The starting design was a 123-residue nanobody (VHH) that the model could not place with confidence anywhere on its target, the Bursaphelenchus protein MIX23. Every structure and binding outcome here was computed, and none came from an experiment.

Target: MSDVPPVDCLDLSDFQRVINKLRDLEDKVSLRLNCELPTYSFPKNAKEICERFQKELAEIRRQRLNVMYNCLRENQQFVNLRKDKEEGQPLLTTIMGNLRFIRNEETVDEIIRAQTDQTANERCKKAELNP

Starting nanobody: QVQLQESGGGLVQAGDSLRLSCAASGRTFSDSYMGWFRQAPGKEREFVAASRSITYYADSVKGRFTISRNNAKNTVYLQMNSLKPEDTAVYYCVAIVRVYDDSEDEGKYVMYWGQGTQVTVSS

The predicted pose of the binder on its target:
């Protein structure tokens, strides 16, 4: 996999840009799987194709979830260090909003992964049974 | 821009069934992800079920819950059978739509949440 650019976790726009790039990579893997599985030139290779795509998805997801976890941690640490002294300050309020946004992005990610997994598993199961 | 309205929650006994509905207004949802999350008291929200082209379920509800949708009515349903006290939670309808910003080539996912509907399962 290509390197993911560094993320400024306190900058929500930067976080969202990186997450969306990593989601786009997952979408592209799904498109390639759909293109490769129906080929008759490789009837025995469906298992190998599916295993390769599962490894690609796992790596993309590992990177994406690491970014989400790291950014959630960094914003939470910022809040924890300052909430007693800086209640009501605009920067602290913004960082608390980042936490809510990142948790919502985790929720989006869970649904996207669920749909990708179901589609890929059904395609791979069908291709392995009817090469 | 998108509004989601849940209905069908209530108080039931263990073993009962409920059907939740979620009507969407605004956009057509035929190519959107639609789903359900729930949040029990003192716990984080958790995924329950999602639907787009196919359906997917959390392990804790497989075999008991069924998600379905009527795209003509922009409505998603959650049929909940064999309810347990552990299913007690606020159930949220969610819609996830991919949108493209003029300044972005890659789309981004936007999540819309309903207000939630309470499901309480007594023993």
């Amino acid at each position: 996999m290509s390197d993911v650019p560094p993320v400024d976790c306190l900058d929500l726009s930067d976080f969202q840009r990186v997450i969306n790039k990593l989601r786009d990579l997952e979408d592209k893997v799904s498109l390639r799987l759909n293109c490769e599985l129906p080929t008759y030139s490789f009837p025995k290779n469906a298992k190998e194709i599916c295993e390769r795509f599962q490894k690609e998805l796992a790596e993309i997801r590992r990177q994406r979830l690491n970014v989400m976890y790291n950014c959630l941690r960094e914003n939470q640490q910022f809040v924890n260090l300052r909430k007693d002294k800086e209640e009501g300050q605009p920067l602290l309020t913004t960082i608390m909003g980042n936490l809510r946004f990142i948790r919502n992005e985790e929720t989006v990610d869970e649904i996207i992964r669920a749909q990708t997994d179901q589609t890929a598993n059904e395609r791979c199961k069908k291709a392995e049974l009817n090469p | 821009q998108v509004q989601l309205q849940e209905s069908g929650g209530g108080l039931v006994q263990a073993g009962d069934s409920l059907r939740l509905s979620c009507a969407a207004s605004g956009r057509t949802f035929s190519d959107s992800y639609m789903g359900w999350f729930r949040q029990a008291p003192g716990k984080e929200r958790e995924f329950v079920a999602a639907s787009r082209s196919i359906t997917y379920y959390a392990d804790s509800v497989k075999g008991r819950f069924t998600i379905s949708r009527n795209n003509a009515k922009n409505t998603v349903y959650l049929q909940m059978n064999s309810l347990k006290p552990e299913d007690t939670a606020v159930y949220y309808c969610v819609a996830i739509v991919r949108v493209y910003d003029d300044s972005e080539d890659e789309g981004k996912y936007v999540m819309y949440w309903g207000q939630g509907t309470q499901v309480t399962v007594s023993s």

Residues are numbered sequentially along each chain, not by an antibody scheme. Each design was made from the best one up to that point, called the template.

The first design combined Y33I in CDR1 with R98K in CDR3, and predicted affinity increased greatly. The nanobody now had a defined pose against the target's helices. Ile33 rested against target Ile111 and Gln115, while Lys98 formed salt bridges with target Asp24 and Asp27. A compact hydrophobic side chain may have fitted where tyrosine was too bulky, and lysine may have met the acidic pair more easily than arginine, but their contributions could not be separated. This design became the template.

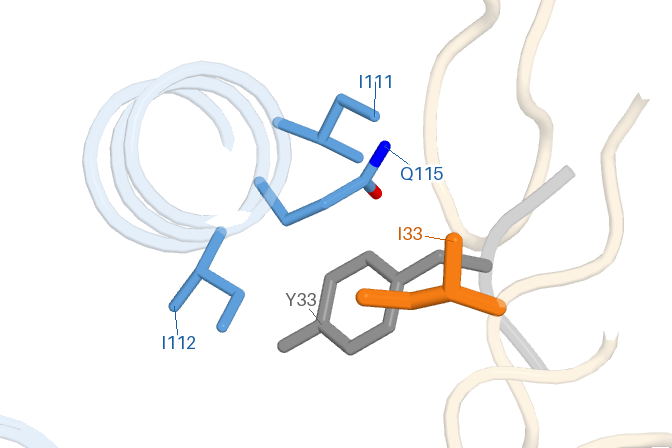
Y33I, with the old side chain in gray, the new one in orange, and target Ile111, Ile112 and Gln115 in blue. Dashes in these pictures mark polar contacts in a single prediction; the text counts only contacts that most of the models share.

I33L with D105E was predicted to be harmful. Leu33 still touched target Ile111 but lost Gln115, as did binder Arg52. In CDR3, Asp105 had only grazed target Asp24 and Lys28, whereas Glu105 made a backbone hydrogen bond to Lys28. Leucine branches farther from the backbone than isoleucine, so the lost packing suggests that shape mattered at position 33. Neither substitution was kept.

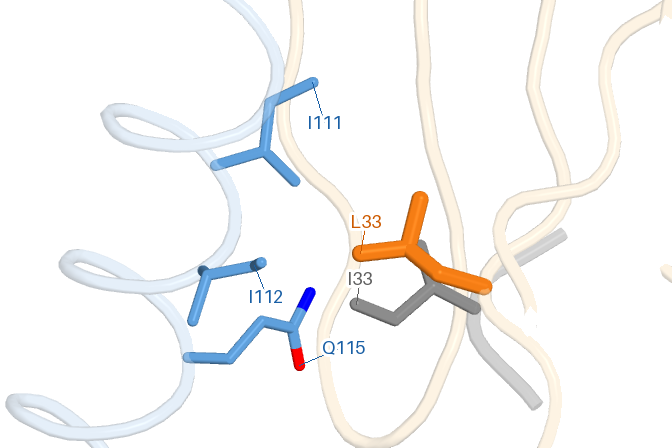
I33L beside target Ile111, Ile112 and Gln115.

With R52Q in CDR2 and Y109Q in CDR3, the nanobody was far less likely to bind, by the model, and no longer had a reliable pose. In the template, Arg52 had leaned on target Gln115. Binder Tyr109 had lain against target Arg23, Asp27 and Ile112, with a hydrogen bond to Asp27 and a backbone hydrogen bond to Asn20. Removing such a well-connected ring was a plausible cause, though R52Q may have contributed. The template stayed.

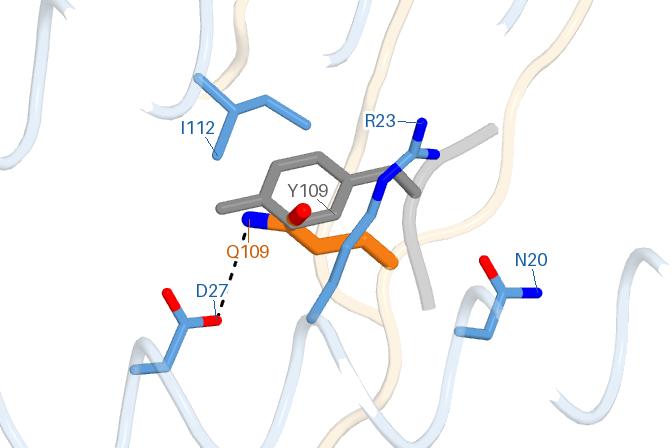
Y109Q, shown with target Asn20, Arg23, Asp27 and Ile112.

Next came R52L and T55P, both in CDR2, and the modelled interface improved. Leu52 kept arginine's packing against target Gln115 and added a backbone hydrogen bond to it. Position 55 made no lasting target contact before or after, so any effect of proline was probably indirect, perhaps a stiffer loop. Binder Ile33 also reached target Ile112, although binder Ile54 stopped packing against Gln115 and Tyr109 lost its backbone bond to target Asn20. Both substitutions were carried into the new template.

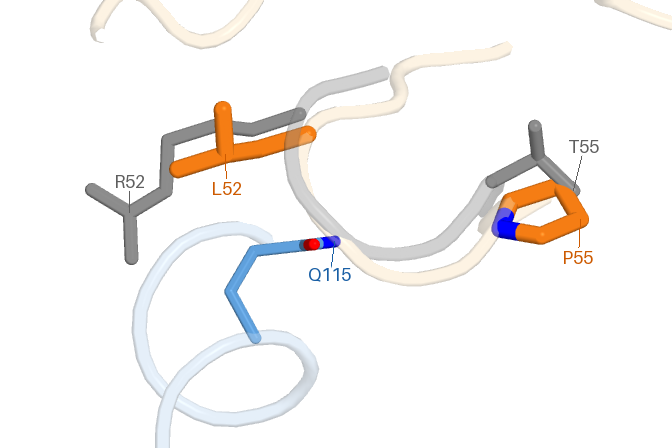
R52L and T55P, shown with target Gln115.

A50R in CDR2 and K108Q in CDR3 lowered predicted affinity sharply. Ala50 had sat against target Ile111, and Arg50 exchanged that contact for hydrogen bonds to Gln115 and Gln118. Gln108 touched target Asn20 as lysine had. Framework residues Glu44 and Phe47 lost target Arg100 and Thr107, respectively, and binder Ile33 lost Ile112. A long, charged side chain at position 50 may have pried the surfaces apart despite its new bonds. The pair was dropped.

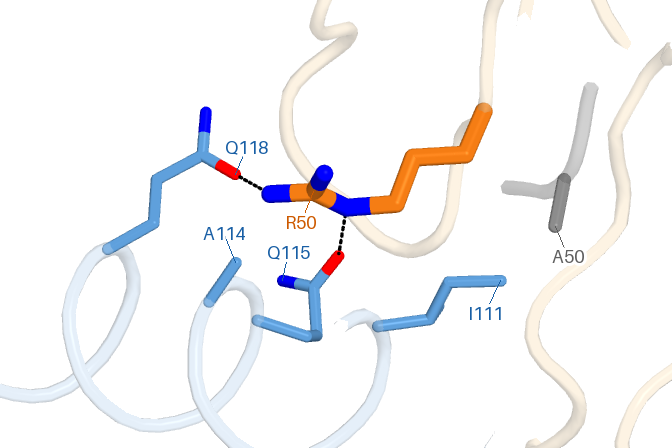
A50R among target Ile111, Ala114, Gln115 and Gln118.

The CDR2 pair A50Q and I54S was predicted to be damaging and was not kept. Gln50 stayed against target Ile111 and hydrogen-bonded to its backbone. Ile54 had offered a backbone bond to target Gln115 and packing against Gln118, while Ser54 had only a backbone bond to Gln118. Binder Glu44 again lost target Arg100, and Phe47 lost both Thr107 and Ile111. Both designs that enlarged Ala50 thus shed framework contacts, hinting that there was little room there.

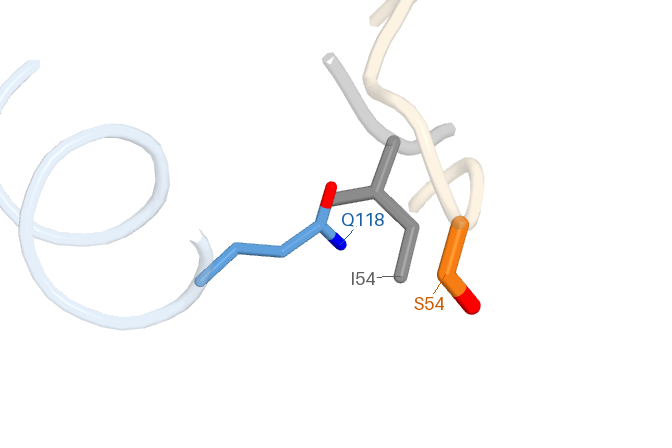
I54S near target Gln118, with the old binder laid onto the new pose.

When I54L was paired with Y56F, also in CDR2, the modelled interface deteriorated. Leu54 reproduced isoleucine's contacts. Phe56 still covered target Glu110, Ile111 and Ala114, but without a hydroxyl it could not hydrogen-bond to Glu110. That bond may explain the difference, although binder Ile33 also lost target Ile112, and Ser53 its backbone bond to Gln115. The template was unchanged.

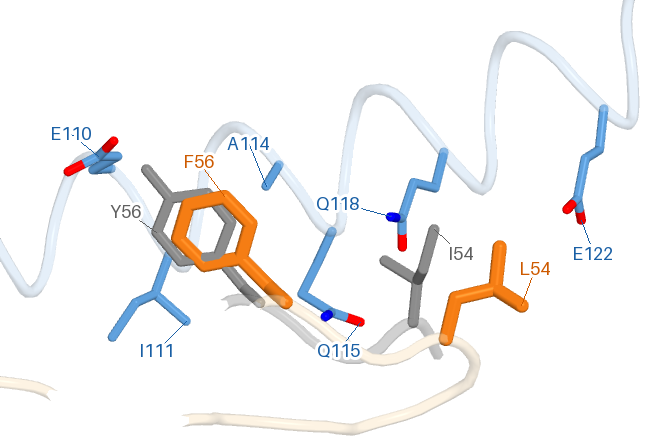
Y56F and I54L with target Glu110, Ile111, Ala114, Gln115, Gln118 and Glu122.

K108R and Y109F made the nanobody less likely to bind, by the model, and were set aside. Arg108 kept the contact with target Asn20. Phe109 held on to target Arg23 and Ile112 but lost both the packing and the hydrogen bond with Asp27, again suggesting value in a tyrosine hydroxyl facing a carboxylate. CDR2 also rearranged its contacts: Leu52 gained target Ala114 and Gln118 but lost its backbone bond to Gln115, and binder Ala50 left Ile111.

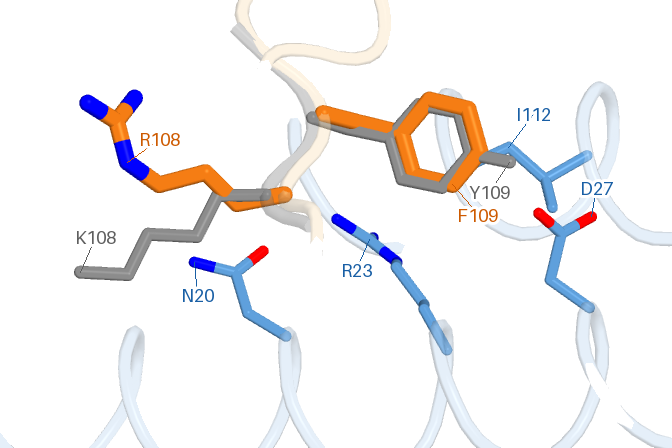
Y109F and K108R beside target Asn20, Arg23, Asp27 and Ile112.

For L52T with K98Y, predicted affinity decreased steeply. Thr52 remained against target Gln115 without leucine's backbone bond. Tyr98 merely touched target Asp27, where lysine had formed salt bridges with both Asp24 and Asp27. A neutral ring cannot balance that acidic patch, which probably accounted for part of the loss. New hydrogen bonds from binder Ser53 and Ile54 did not compensate, and the design was discarded.

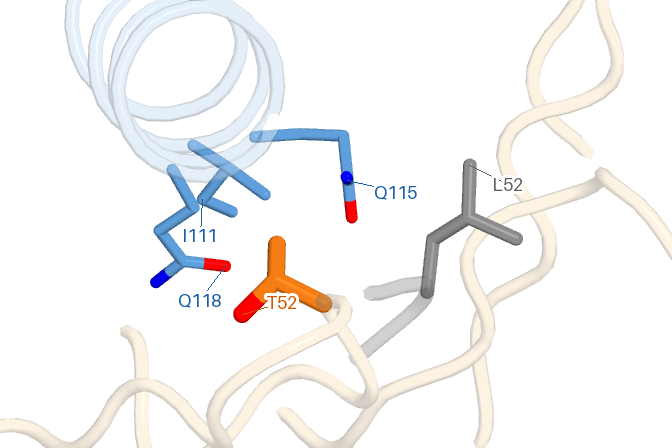
L52T with target Ile111, Gln115 and Gln118.

Combining I33R and L52F was predicted to be very damaging, so the template stayed. Arg33 touched and hydrogen-bonded to target Gln115 but gave up Ile111 and Ile112. Phe52 spread across target Ile111, Ala114, Gln115 and Gln118 without the backbone bond that leucine had made. The pose shifted, and framework Glu44 and Phe47 lost their target contacts. The two larger side chains seem to have gained local interactions at the expense of the overall fit.

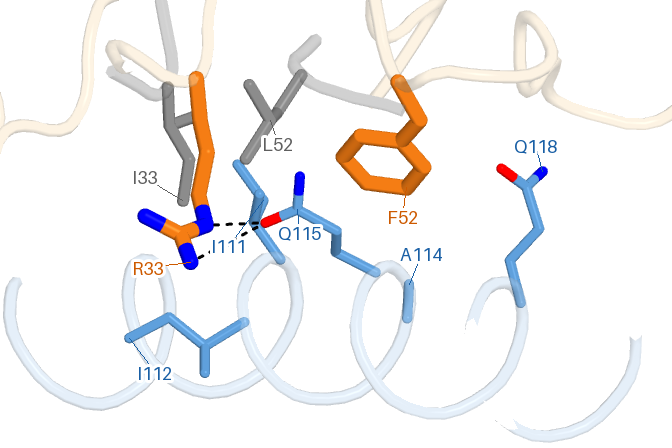
L52F and I33R among target Ile111, Ile112, Ala114, Gln115 and Gln118.

With G107H and Y109E in CDR3, the modelled interface deteriorated severely. Gly107 had made a backbone hydrogen bond to target Asp24, which histidine hardly reached. Glu109 kept target Ile112 but lost Arg23 and put a negative charge next to Asp27, where tyrosine had donated a hydrogen bond. Repulsion was a likely contributor, and binder Leu52 and Ser53 also lost their backbone bonds to target Gln115. Neither substitution went forward.

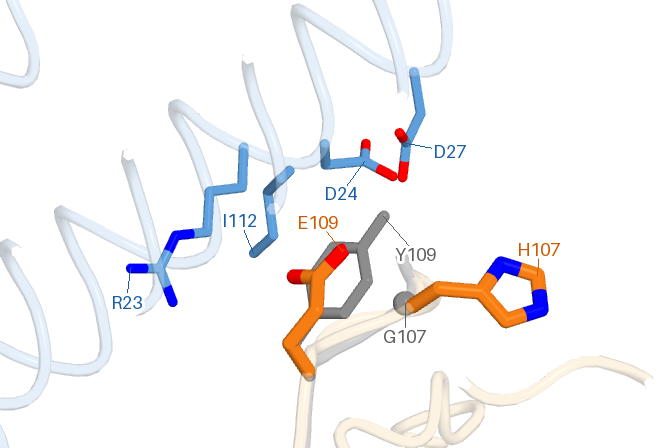
Y109E and G107H near target Arg23, Asp24, Asp27 and Ile112.

I33P with Y109R left the nanobody much less likely to bind, by the model. Pro33 retained target Ile111 and Gln115 but not Ile112. Arg109 formed a salt bridge with target Asp27 and touched Ile112, yet lost Arg23, and the backbone bonds from binder Leu52 and Ser53 to Gln115 disappeared again. A complementary charge was not enough in this pairing, perhaps because the aromatic ring mattered too, or because proline distorted CDR1. The template was retained.

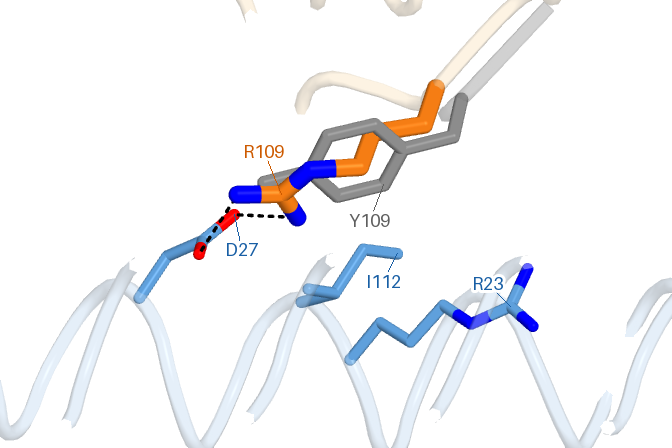
Y109R beside target Arg23, Asp27 and Ile112.

I33W and the CDR2 substitution S53F were predicted to be highly harmful, and the model could no longer settle on a pose. Ile33 had nestled among target Ile111, Ile112 and Gln115, and Ser53 had made a backbone bond to Gln115. Tryptophan may have been too large, which would fit the unplaced starting design with its Tyr33, but Phe53 could have shared the blame. Both were dropped.

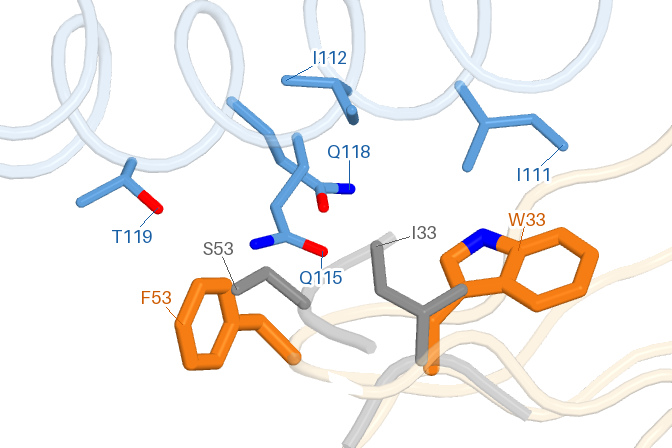
I33W and S53F, shown with target Ile111, Ile112, Gln115, Gln118 and Thr119.

Under I54G and G107N, predicted affinity decreased. Gly54 made a backbone bond to target Gln118, replacing isoleucine's packing there and its bond to Gln115. Asn107 only brushed target Asn20 and Asp24, without glycine's backbone bond. Although Leu52 and Ser53 gained contacts, binder Ile33, Glu44 and Ala50 lost target Ile112, Arg100 and Ile111, respectively. The cost may have come from a looser CDR2, a less accommodating CDR3 backbone, or both. The template stood.

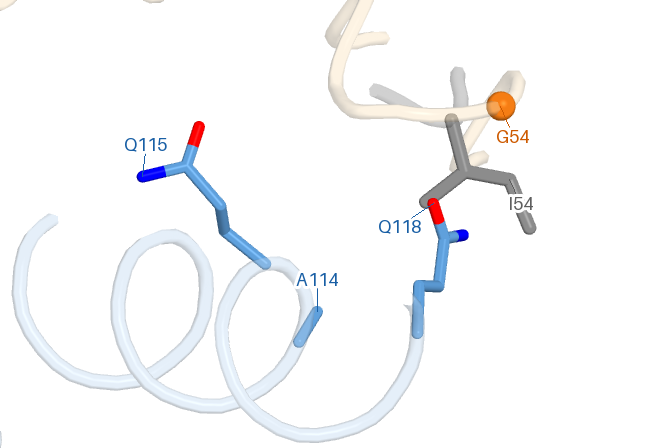
I54G with target Ala114, Gln115 and Gln118.

A design carrying L52Y and G107W was predicted to be harmful and was not adopted. Tyr52 lay against target Gln115 and Trp107 against target Asp24, but each lacked the backbone hydrogen bond that its predecessor had made to the same residue. Binder Ile33 also lost target Ile112 and Gln115. The large rings may have kept the loops from approaching closely, even though binder Ser53 gained a hydrogen bond to Gln115.

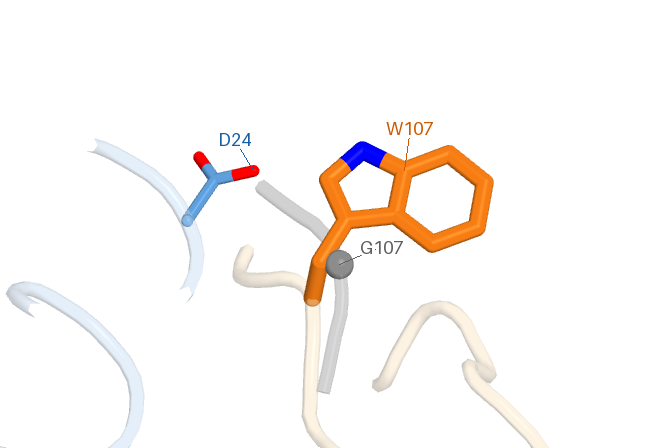
G107W next to target Asp24.

S53L with I54V was predicted to be tolerated, with essentially no change. Both positions kept their backbone bonds to target Gln115, and Val54 packed against Gln115 as well as Gln118. Backbone bonds can survive a change of side chain, and valine preserves isoleucine's branching, which may explain the tolerance. Binder Glu106 no longer sat near the like-charged target Asp24, but no net gain followed, so the template was not replaced.

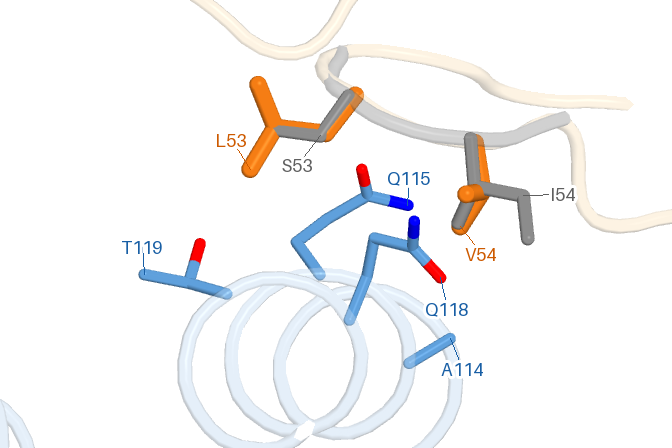
I54V and S53L beside target Ala114, Gln115, Gln118 and Thr119.

With Y56L and Y109K, the modelled interface deteriorated. Leu56 touched only target Ile111, giving up Ala114 and all interaction with Glu110. Lys109 formed a salt bridge with target Asp27 and kept Ile112 but lost Arg23, much as arginine had. Binder Leu52 also lost its backbone bond to target Gln115. Each replacement appeared to do only part of tyrosine's job of broad packing plus hydrogen bonding, and neither was kept.

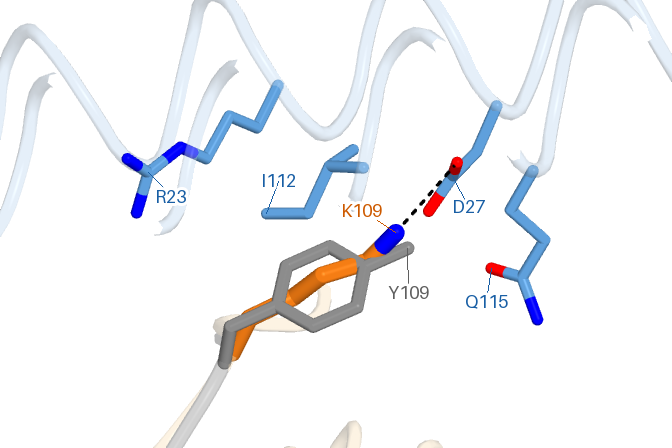
Y109K with target Arg23, Asp27, Ile112 and Gln115.

The best design overall was the fourth, carrying Y33I, R52L, T55P and R98K. It had a confidently modelled interface and was far more likely to bind than the start, by the model.

Final nanobody: QVQLQESGGGLVQAGDSLRLSCAASGRTFSDSIMGWFRQAPGKEREFVAASLSIPYYADSVKGRFTISRNNAKNTVYLQMNSLKPEDTAVYYCVAIVKVYDDSEDEGKYVMYWGQGTQVTVSS

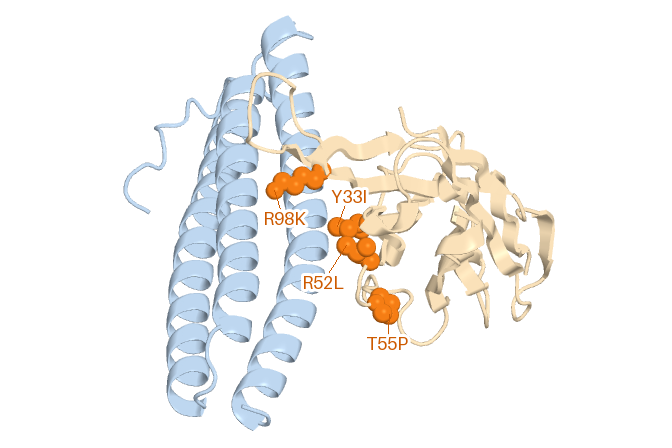
The whole final complex, with the target in pale blue, the binder in pale orange, and side chains that differ from the start as orange spheres.

Because substitutions always came in pairs, the preferences at single positions are inferences. On the target's hydrophobic stretch around Val108, Ile111 and Ile112, the predictions favored close, nonpolar packing, with isoleucine at binder position 33 and a small alanine at 50. Binder Ile96 and Met111 filled out that surface, while framework Phe37 and Phe47 met target Thr107 and Glu44 met Arg100, though none of these was varied. Along target Gln115, the predictions favored backbone hydrogen bonds from binder positions 52 to 54, with leucine at 52, serine or leucine at 53, and isoleucine or valine at 54.

At the target's acidic residues, the favored partners were binder Lys98 bridging Asp24 and Asp27, Gly107 making a backbone bond to Asp24, and Tyr56 and Tyr109 combining ring packing with hydrogen bonds to Glu110 and Asp27, respectively. The predictions argued against bulky side chains at binder positions 33, 50, 52 and 107, very small ones at 54, loss of the positive charge at 98, a negative charge at 109, and replacement of either tyrosine. New hydrogen bonds or salt bridges did not raise predicted affinity in designs that gave up this close packing.